User: The target is the carrier domain of the reducing polyketide synthase BOA6 from Botryotinia fuckeliana.

Target sequence: DEVLGVMQKCFAKQLELILQADSGSIDESAPLTQLGIDSLIAVEIRSWFLKEAGVSLPVLKILGGAAAKDLCELACEEY

Starting minibinder: SNERKSYIKAARDIIKEFKVELAQNYEPNEESIEKIEQIIDVLEDVKEDLKEIKREEKDISEEEIEELNEIIKEIEELIEKFREKLKKLQQ

In silico complex, binder last:
């Protein structure tokens, strides 16, 4: 729970940087594809989780309709 | 079913977008090499995920199997092209 909350906060900040979005503007329950990520951004997201949490997330999940909260939940299960 | 269709669409988007990326000029530096290596790793992972879907999914149609085979073949070709690009950058 505490790990998940920290991860969600950190990832949301990373997404704000990647997408050049205002602080607090990311809908963590919206599919990432709806937020406008493409395949190169998905590679960056995979790399971020690998570097920060040591978890290799499937790009097909990142591009397949997962929301930011879904990825954080998956990463915590694998952490 | 719906998840499988989402994965197929994602794989097609990956192929389309990485074909555009393949056409880009890269400076022969460590950052470019790492980026291309990551792209190859991602393509290998996607290929294996699609092969697993083909092997494990029950009720998968013959049409979907043929579609997955086509996508896997395109991914293999793309991997080879990125490996060639990587080799040139390392020269």
């Amino acid at each position: 729970d505490e790990v998940l909350g920290v991860m969600q906060k950190c990832f949301a900040k990373q997404l704000e940087l990647i997408l050049q979005a205002d602080s607090g503007s990311i809908d963590e329950s919206a599919p990432l594809t709806q937020l406008g990520i493409d395949s190169l951004i998905a590679v960056e997201i995979r790399s971020w989780f690998l570097k920060e949490a040591g978890v290799s997330l499937p790009v097909l999940k990142i591009l397949g309709g997962a929301a930011a909260k879904d990825l954080c939940e998956l990463a915590c299960e694998e952490y | 079913s719906n998840e499988r269709k989402s994965y197929i669409k994602a794989a097609r988007d990956i192929i389309k977008e990485f074909k555009v990326e393949l056409a880009q000029n890269y400076e022969p530096n460590e950052e470019s090499i790492e980026k291309i290596e990551q792209i190859i790793d991602v393509l290998e992972d996607v290929k294996e995920d699609l092969k697993e879907i083909k092997r494990e999914e029950k009720d998968i149609s013959e049409e979907e199997i043929e579609e997955l085979n086509e996508i896997i073949k395109e991914i293999e070709e793309l991997i080879e092209k990125f490996r060639e690009k990587l080799k040139k950058l390392q020269q």

Expert: All structures and binding outcomes here are computed predictions, not measurements.

User: Does I14F/Q24R in the binder help or hurt?

Expert: It hurts predicted binding badly. Binder I14, in the first helix, rests against target L63. F14 also reaches target S39 and V59, but binder Y7 loses target L60, so the ring may fit awkwardly. R24, in a loop, makes no lasting contact. The starting design remains the incumbent.

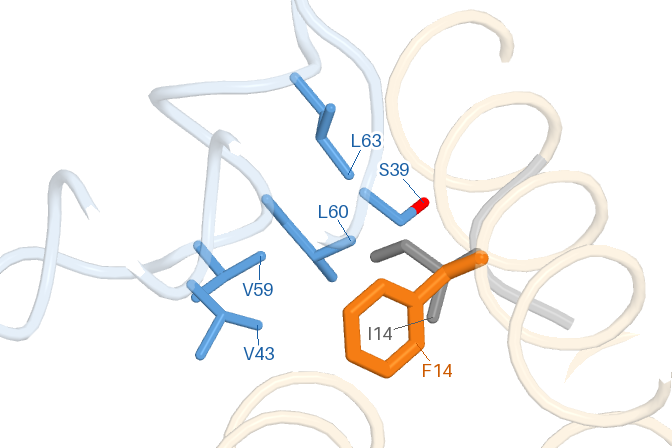
I14F near target S39, V43, V59, L60 and L63, with the old side chain gray, the new one orange and target residues blue. Here and below, any dashes link polar atoms that lie close in one sampled model; some don't hold up in repeat predictions, and the text doesn't count them.

User: What happens to affinity with A11V/E21D?

Expert: Predicted affinity falls sharply. In the incumbent, A11 grazes target L60 and E21 lies against target L40. The mutant cannot be placed reliably on the target, so contacts cannot explain the loss.

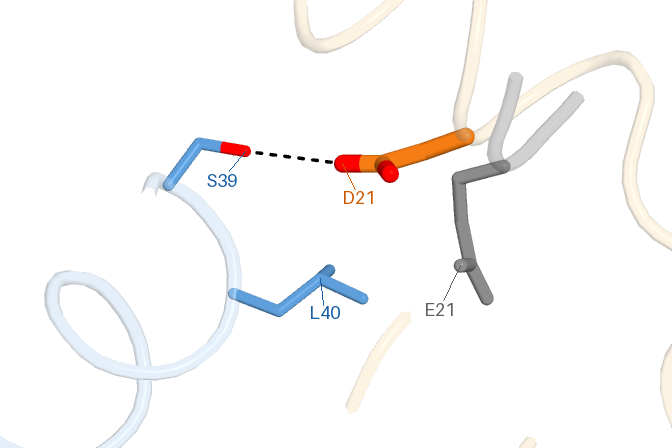
E21D beside target S39 and L40.

User: Is I14F/V42A predicted to bind more strongly?

Expert: Yes, it appears to, and it becomes the incumbent. F14 extends from target L63 to S39, V43 and V59. In the binder's second helix, V42 pressed against target V43, R46 and V59, which A42 only brushes. Binder D41 gains a salt bridge to target R46, and binder D45 a hydrogen bond to the target's V59 backbone. Alanine may make room for the ring, though neither swap is tested alone.

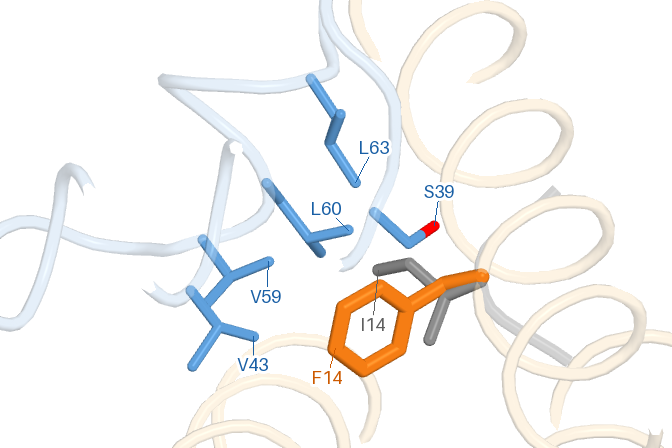
I14F among target S39, V43, V59, L60 and L63.

User: What's the verdict on E17Q/Q38L?

Expert: Indifferent: no real change is predicted, so the incumbent stays. Q17 preserves the glutamate's hydrogen bonds to target S39 and adds one to target D38, suggesting the charge is dispensable. Binder L38 trades a hydrogen bond with target S47 for simple packing.

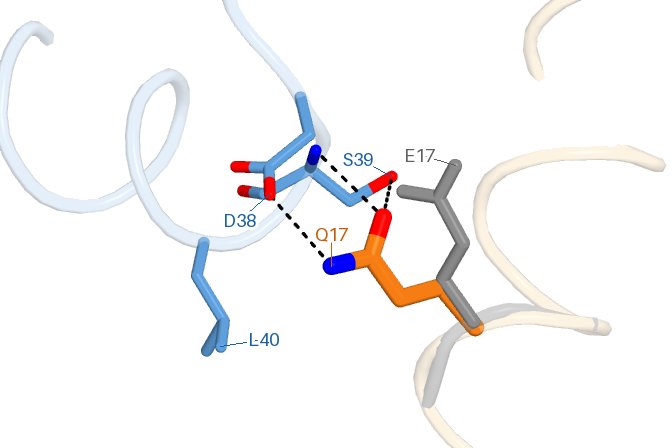
E17Q near target D38, S39 and L40.

User: Would you expect E3Q/V46A to destabilise the complex?

Expert: No, it is likely stabilised, and this mutant is the new incumbent. Q3 gives up a salt bridge to target K61. Binder A46 keeps the valine's contact with target L60 but lets go of V59. Binder Y7 shifts from target G64 to K61, while A11 settles against target L60 and A42 against target V59. A smaller side chain may let the helices seat more snugly, but the swaps share the credit.

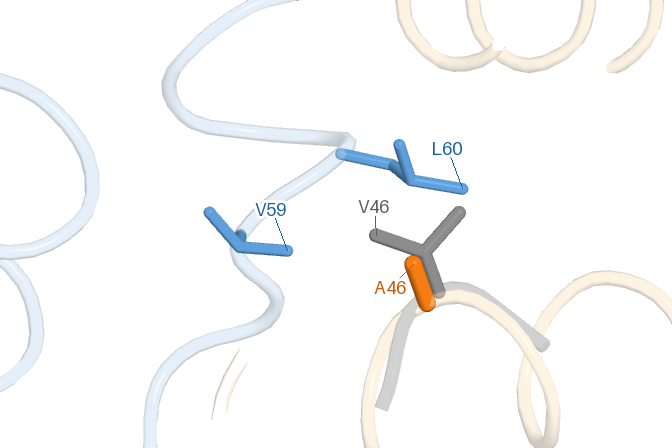
V46A beside target V59 and L60.

User: Does S6N/Q38L help or hurt?

Expert: Neither, by prediction. N6 meets target G64 more fully than serine did, and binder L38 lies against target S47 as glutamine did. The incumbent stands.

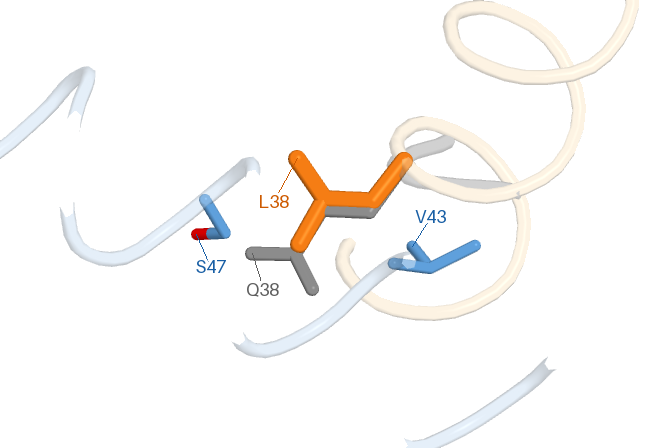
Q38L near target V43 and S47.

User: How does affinity respond to E34R/E52A?

Expert: Predicted affinity holds steady. Neither second-helix position has a lasting target contact before or after, which probably explains why the lost negative charges matter little. Neither swap is kept.

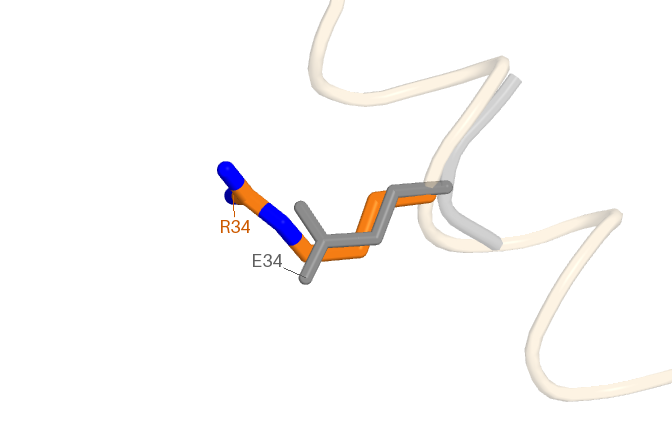
E34R, with no target residue close enough to draw.

User: Is A42V/D45F predicted to bind more strongly?

Expert: No, it appears far weaker. F45 still touches target R46 but cannot make the aspartate's salt bridge to it or its hydrogen bond to the target's V59 backbone. Binder V42 loses target V59, and F14 loses both V43 and V59. Crowding and lost polar bonds could both contribute.

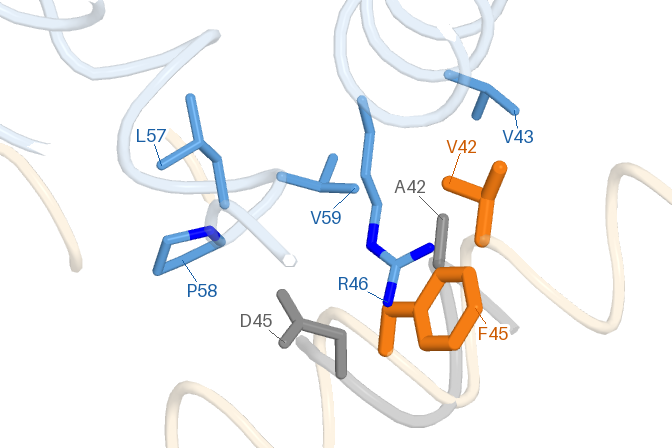
D45F and A42V near target V43, R46, L57, P58 and V59.

User: What's the verdict on A11G/Q38L?

Expert: Indifferent, with binding predicted to be similar. G11 loosens the alanine's contact with target L60, binder L38 stays against target S47, and binder E34 gains a salt bridge to target K51. These changes may be minor or may cancel, and the incumbent stays.

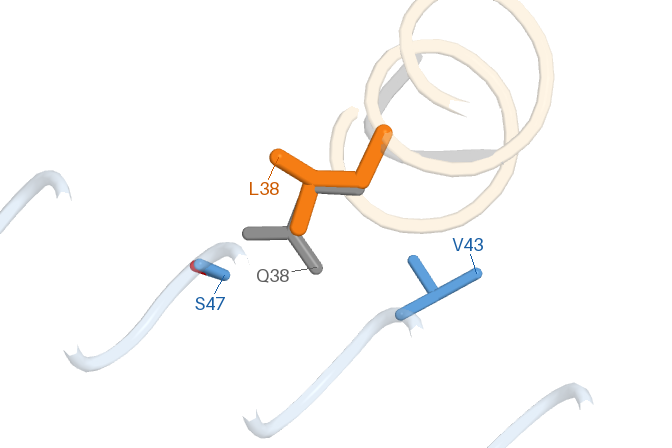
Q38L beside target V43 and S47.

User: Would you expect E17A/D45P to destabilise the complex?

Expert: Yes, likely by a lot. A17 cannot make the glutamate's hydrogen bonds to target S39. P45 gives up the bonds to target R46 and V59, and binder D41 loses its salt bridge too. Both polar anchors suffer, and proline may also distort the helix.

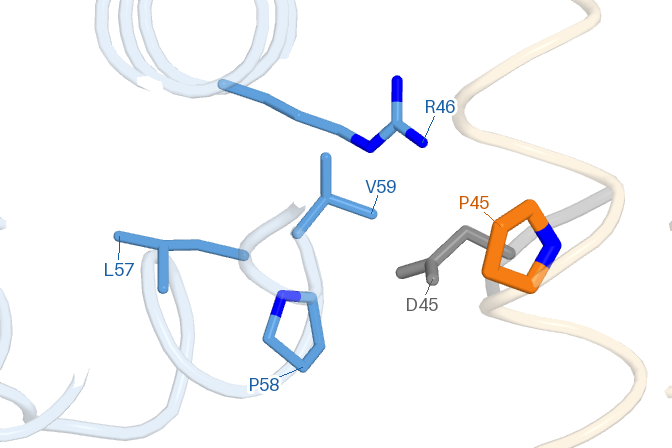
D45P near target R46, L57, P58 and V59.

User: Does Q38M/D45T help or hurt?

Expert: It hurts predicted binding greatly. Binder M38 keeps the contact with target S47. T45 touches target R46 but loses the salt bridge and the bond to the target's V59 backbone, while binder A42 slips off V59. Since leucine seems tolerated at binder position 38, losing the aspartate is the likelier cause.

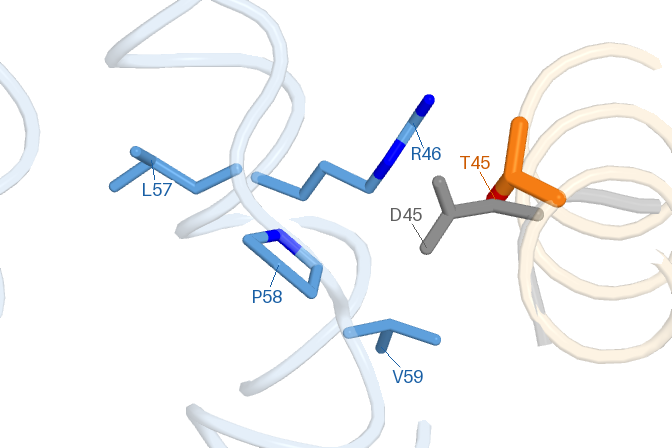
D45T near target R46, L57, P58 and V59.

User: What happens to affinity with E34R/E70K?

Expert: It is predicted to hold steady, leaving the incumbent in place. Neither position, in the binder's second and third helices, engages the target consistently with either charge.

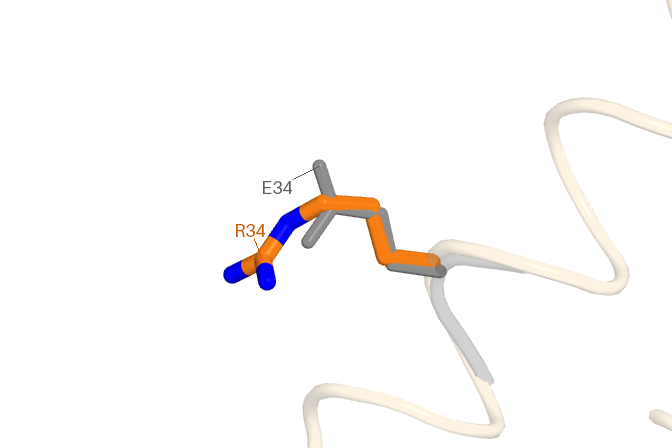
E34R, with no target residue within drawing range.

User: Is A10R/A46W predicted to bind more strongly?

Expert: No, it appears much weaker. A10 sat against target L63, whereas R10 only skims T33, L63 and G64. Binder W46 meets target V59 and L63 instead of L60, and binder Y7, A11 and F14 each lose contacts. Large side chains probably push this close-fitting surface out of register.

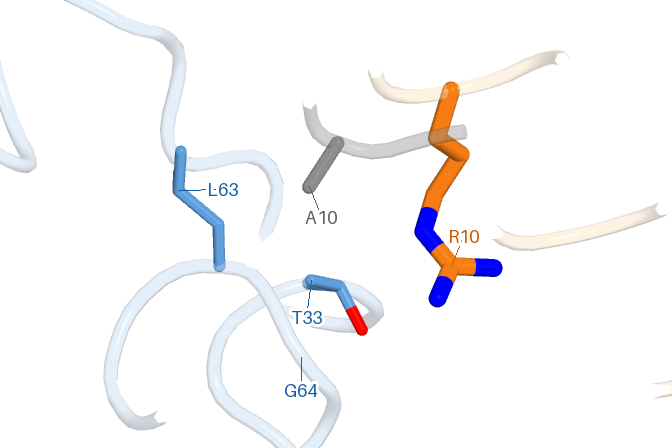
A10R near target T33, L63 and G64, with the old binder overlaid on the new pose.

User: What's the verdict on E17L/L50R?

Expert: Unfavorable: far weaker binding is predicted. Leucine cannot replace the hydrogen bonds from E17 to target S39, and arginine puts a charge where L50 covered the target's hydrophobic L60. Either could matter, but the modelled arrangement is too uncertain to read.

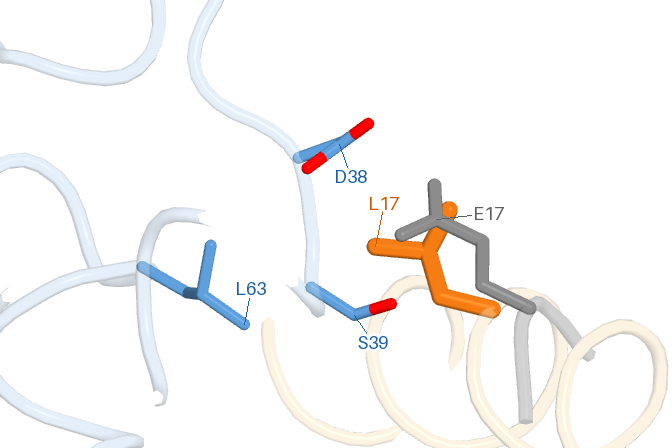
E17L near target D38, S39 and L63.

User: Would you expect I39R/A42P to destabilise the complex?

Expert: Yes, severely, according to the prediction. Binder I39 lay against target L40, which R39 only grazes. P42 touches target V43 and R46 but loses V59, and binder D41 loses its salt bridge. A charge beside hydrophobic residues and a proline within a helix are both plausible causes.

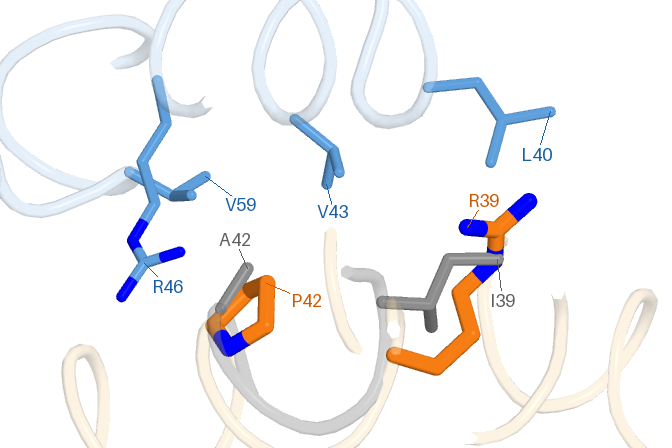
A42P and I39R near target L40, V43, R46 and V59.

User: Does I39T/A46Q help or hurt?

Expert: It hurts predicted binding considerably. Binder T39 loses target L40. Binder Q46 stays against target L60 and adds a hydrogen bond to its backbone, but Y7, A10 and F14 lose target K61, L63 and S39 respectively. The new bond apparently cannot offset the disturbed packing.

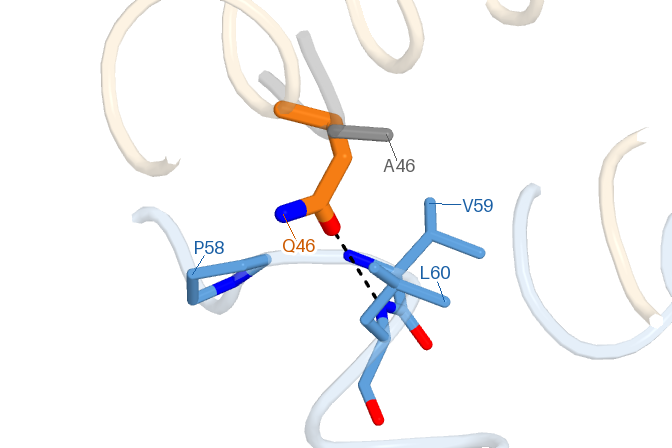
A46Q beside target P58, V59 and L60.

User: What happens to affinity with Q38H/A42N?

Expert: Predicted affinity drops steeply. Binder H38 leaves target S47, while N42 keeps target V43 and V59 and adds a hydrogen bond to R46. The contacts alone don't explain so large a drop, though burying a polar amide against valines may be costly.

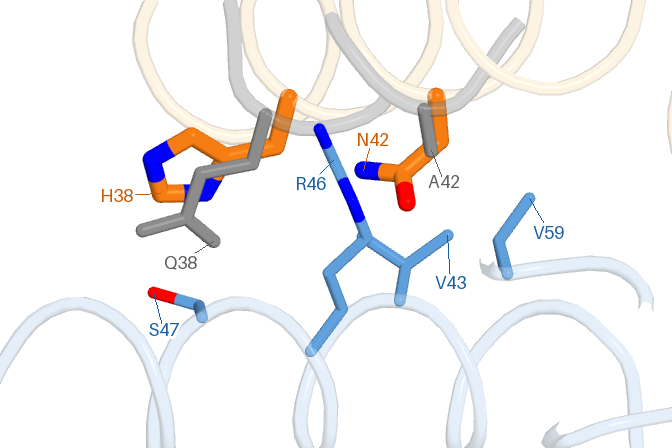
A42N and Q38H near target V43, R46, S47 and V59.

User: Is Q38K/I39H predicted to bind more strongly?

Expert: No, it appears weaker. Binder K38 adds a hydrogen bond to target S47, but H39 makes only glancing contact with target L40, and A42 loses target V59. Losing the isoleucine's hydrophobic fit may outweigh the new bond.

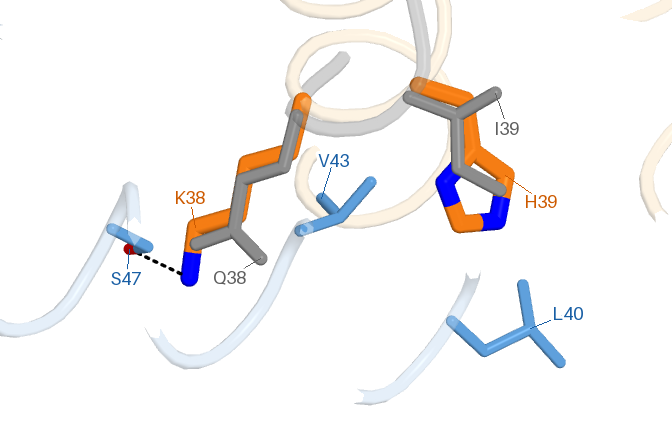
Q38K and I39H near target L40, V43 and S47.

User: Which design is best overall, and what does this target want?

Expert: The incumbent carrying E3Q/I14F/V42A/V46A is best, with a confidently modelled interface and far stronger predicted binding than the start.

Final sequence: SNQRKSYIKAARDFIKEFKVELAQNYEPNEESIEKIEQIIDALEDAKEDLKEIKREEKDISEEEIEELNEIIKEIEELIEKFREKLKKLQQ

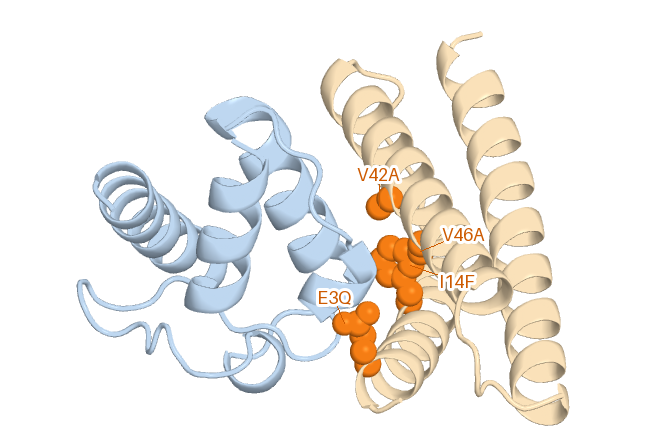
The final complex, with the target pale blue, the binder pale orange and side chains that differ from the start as orange spheres.

The predictions favor close hydrophobic packing from the binder's first two helices. Binder F14 spans target S39, V43, V59 and L63, and is favored when accompanied by a small A42. Binder A10, A11 and A46 sit close against target L63 or L60, with Y7 and L50 also covering L60. Binder F18, E21 and I39 surround target L40.

They also favor polar anchors: glutamate or glutamine at binder position 17 for target S39, and binder D41 and D45 for target R46, with D45 also bonding to the V59 backbone. Binder position 38 tolerates leucine, and positions 34, 52 and 70 seem to matter little.

Since the swaps come in pairs, individual blame is inferred. The predictions argue against bulk at binder positions 10, 42 and 46, polar replacements for I39, proline in the second helix, and giving up D45 or the hydrogen bonds at position 17.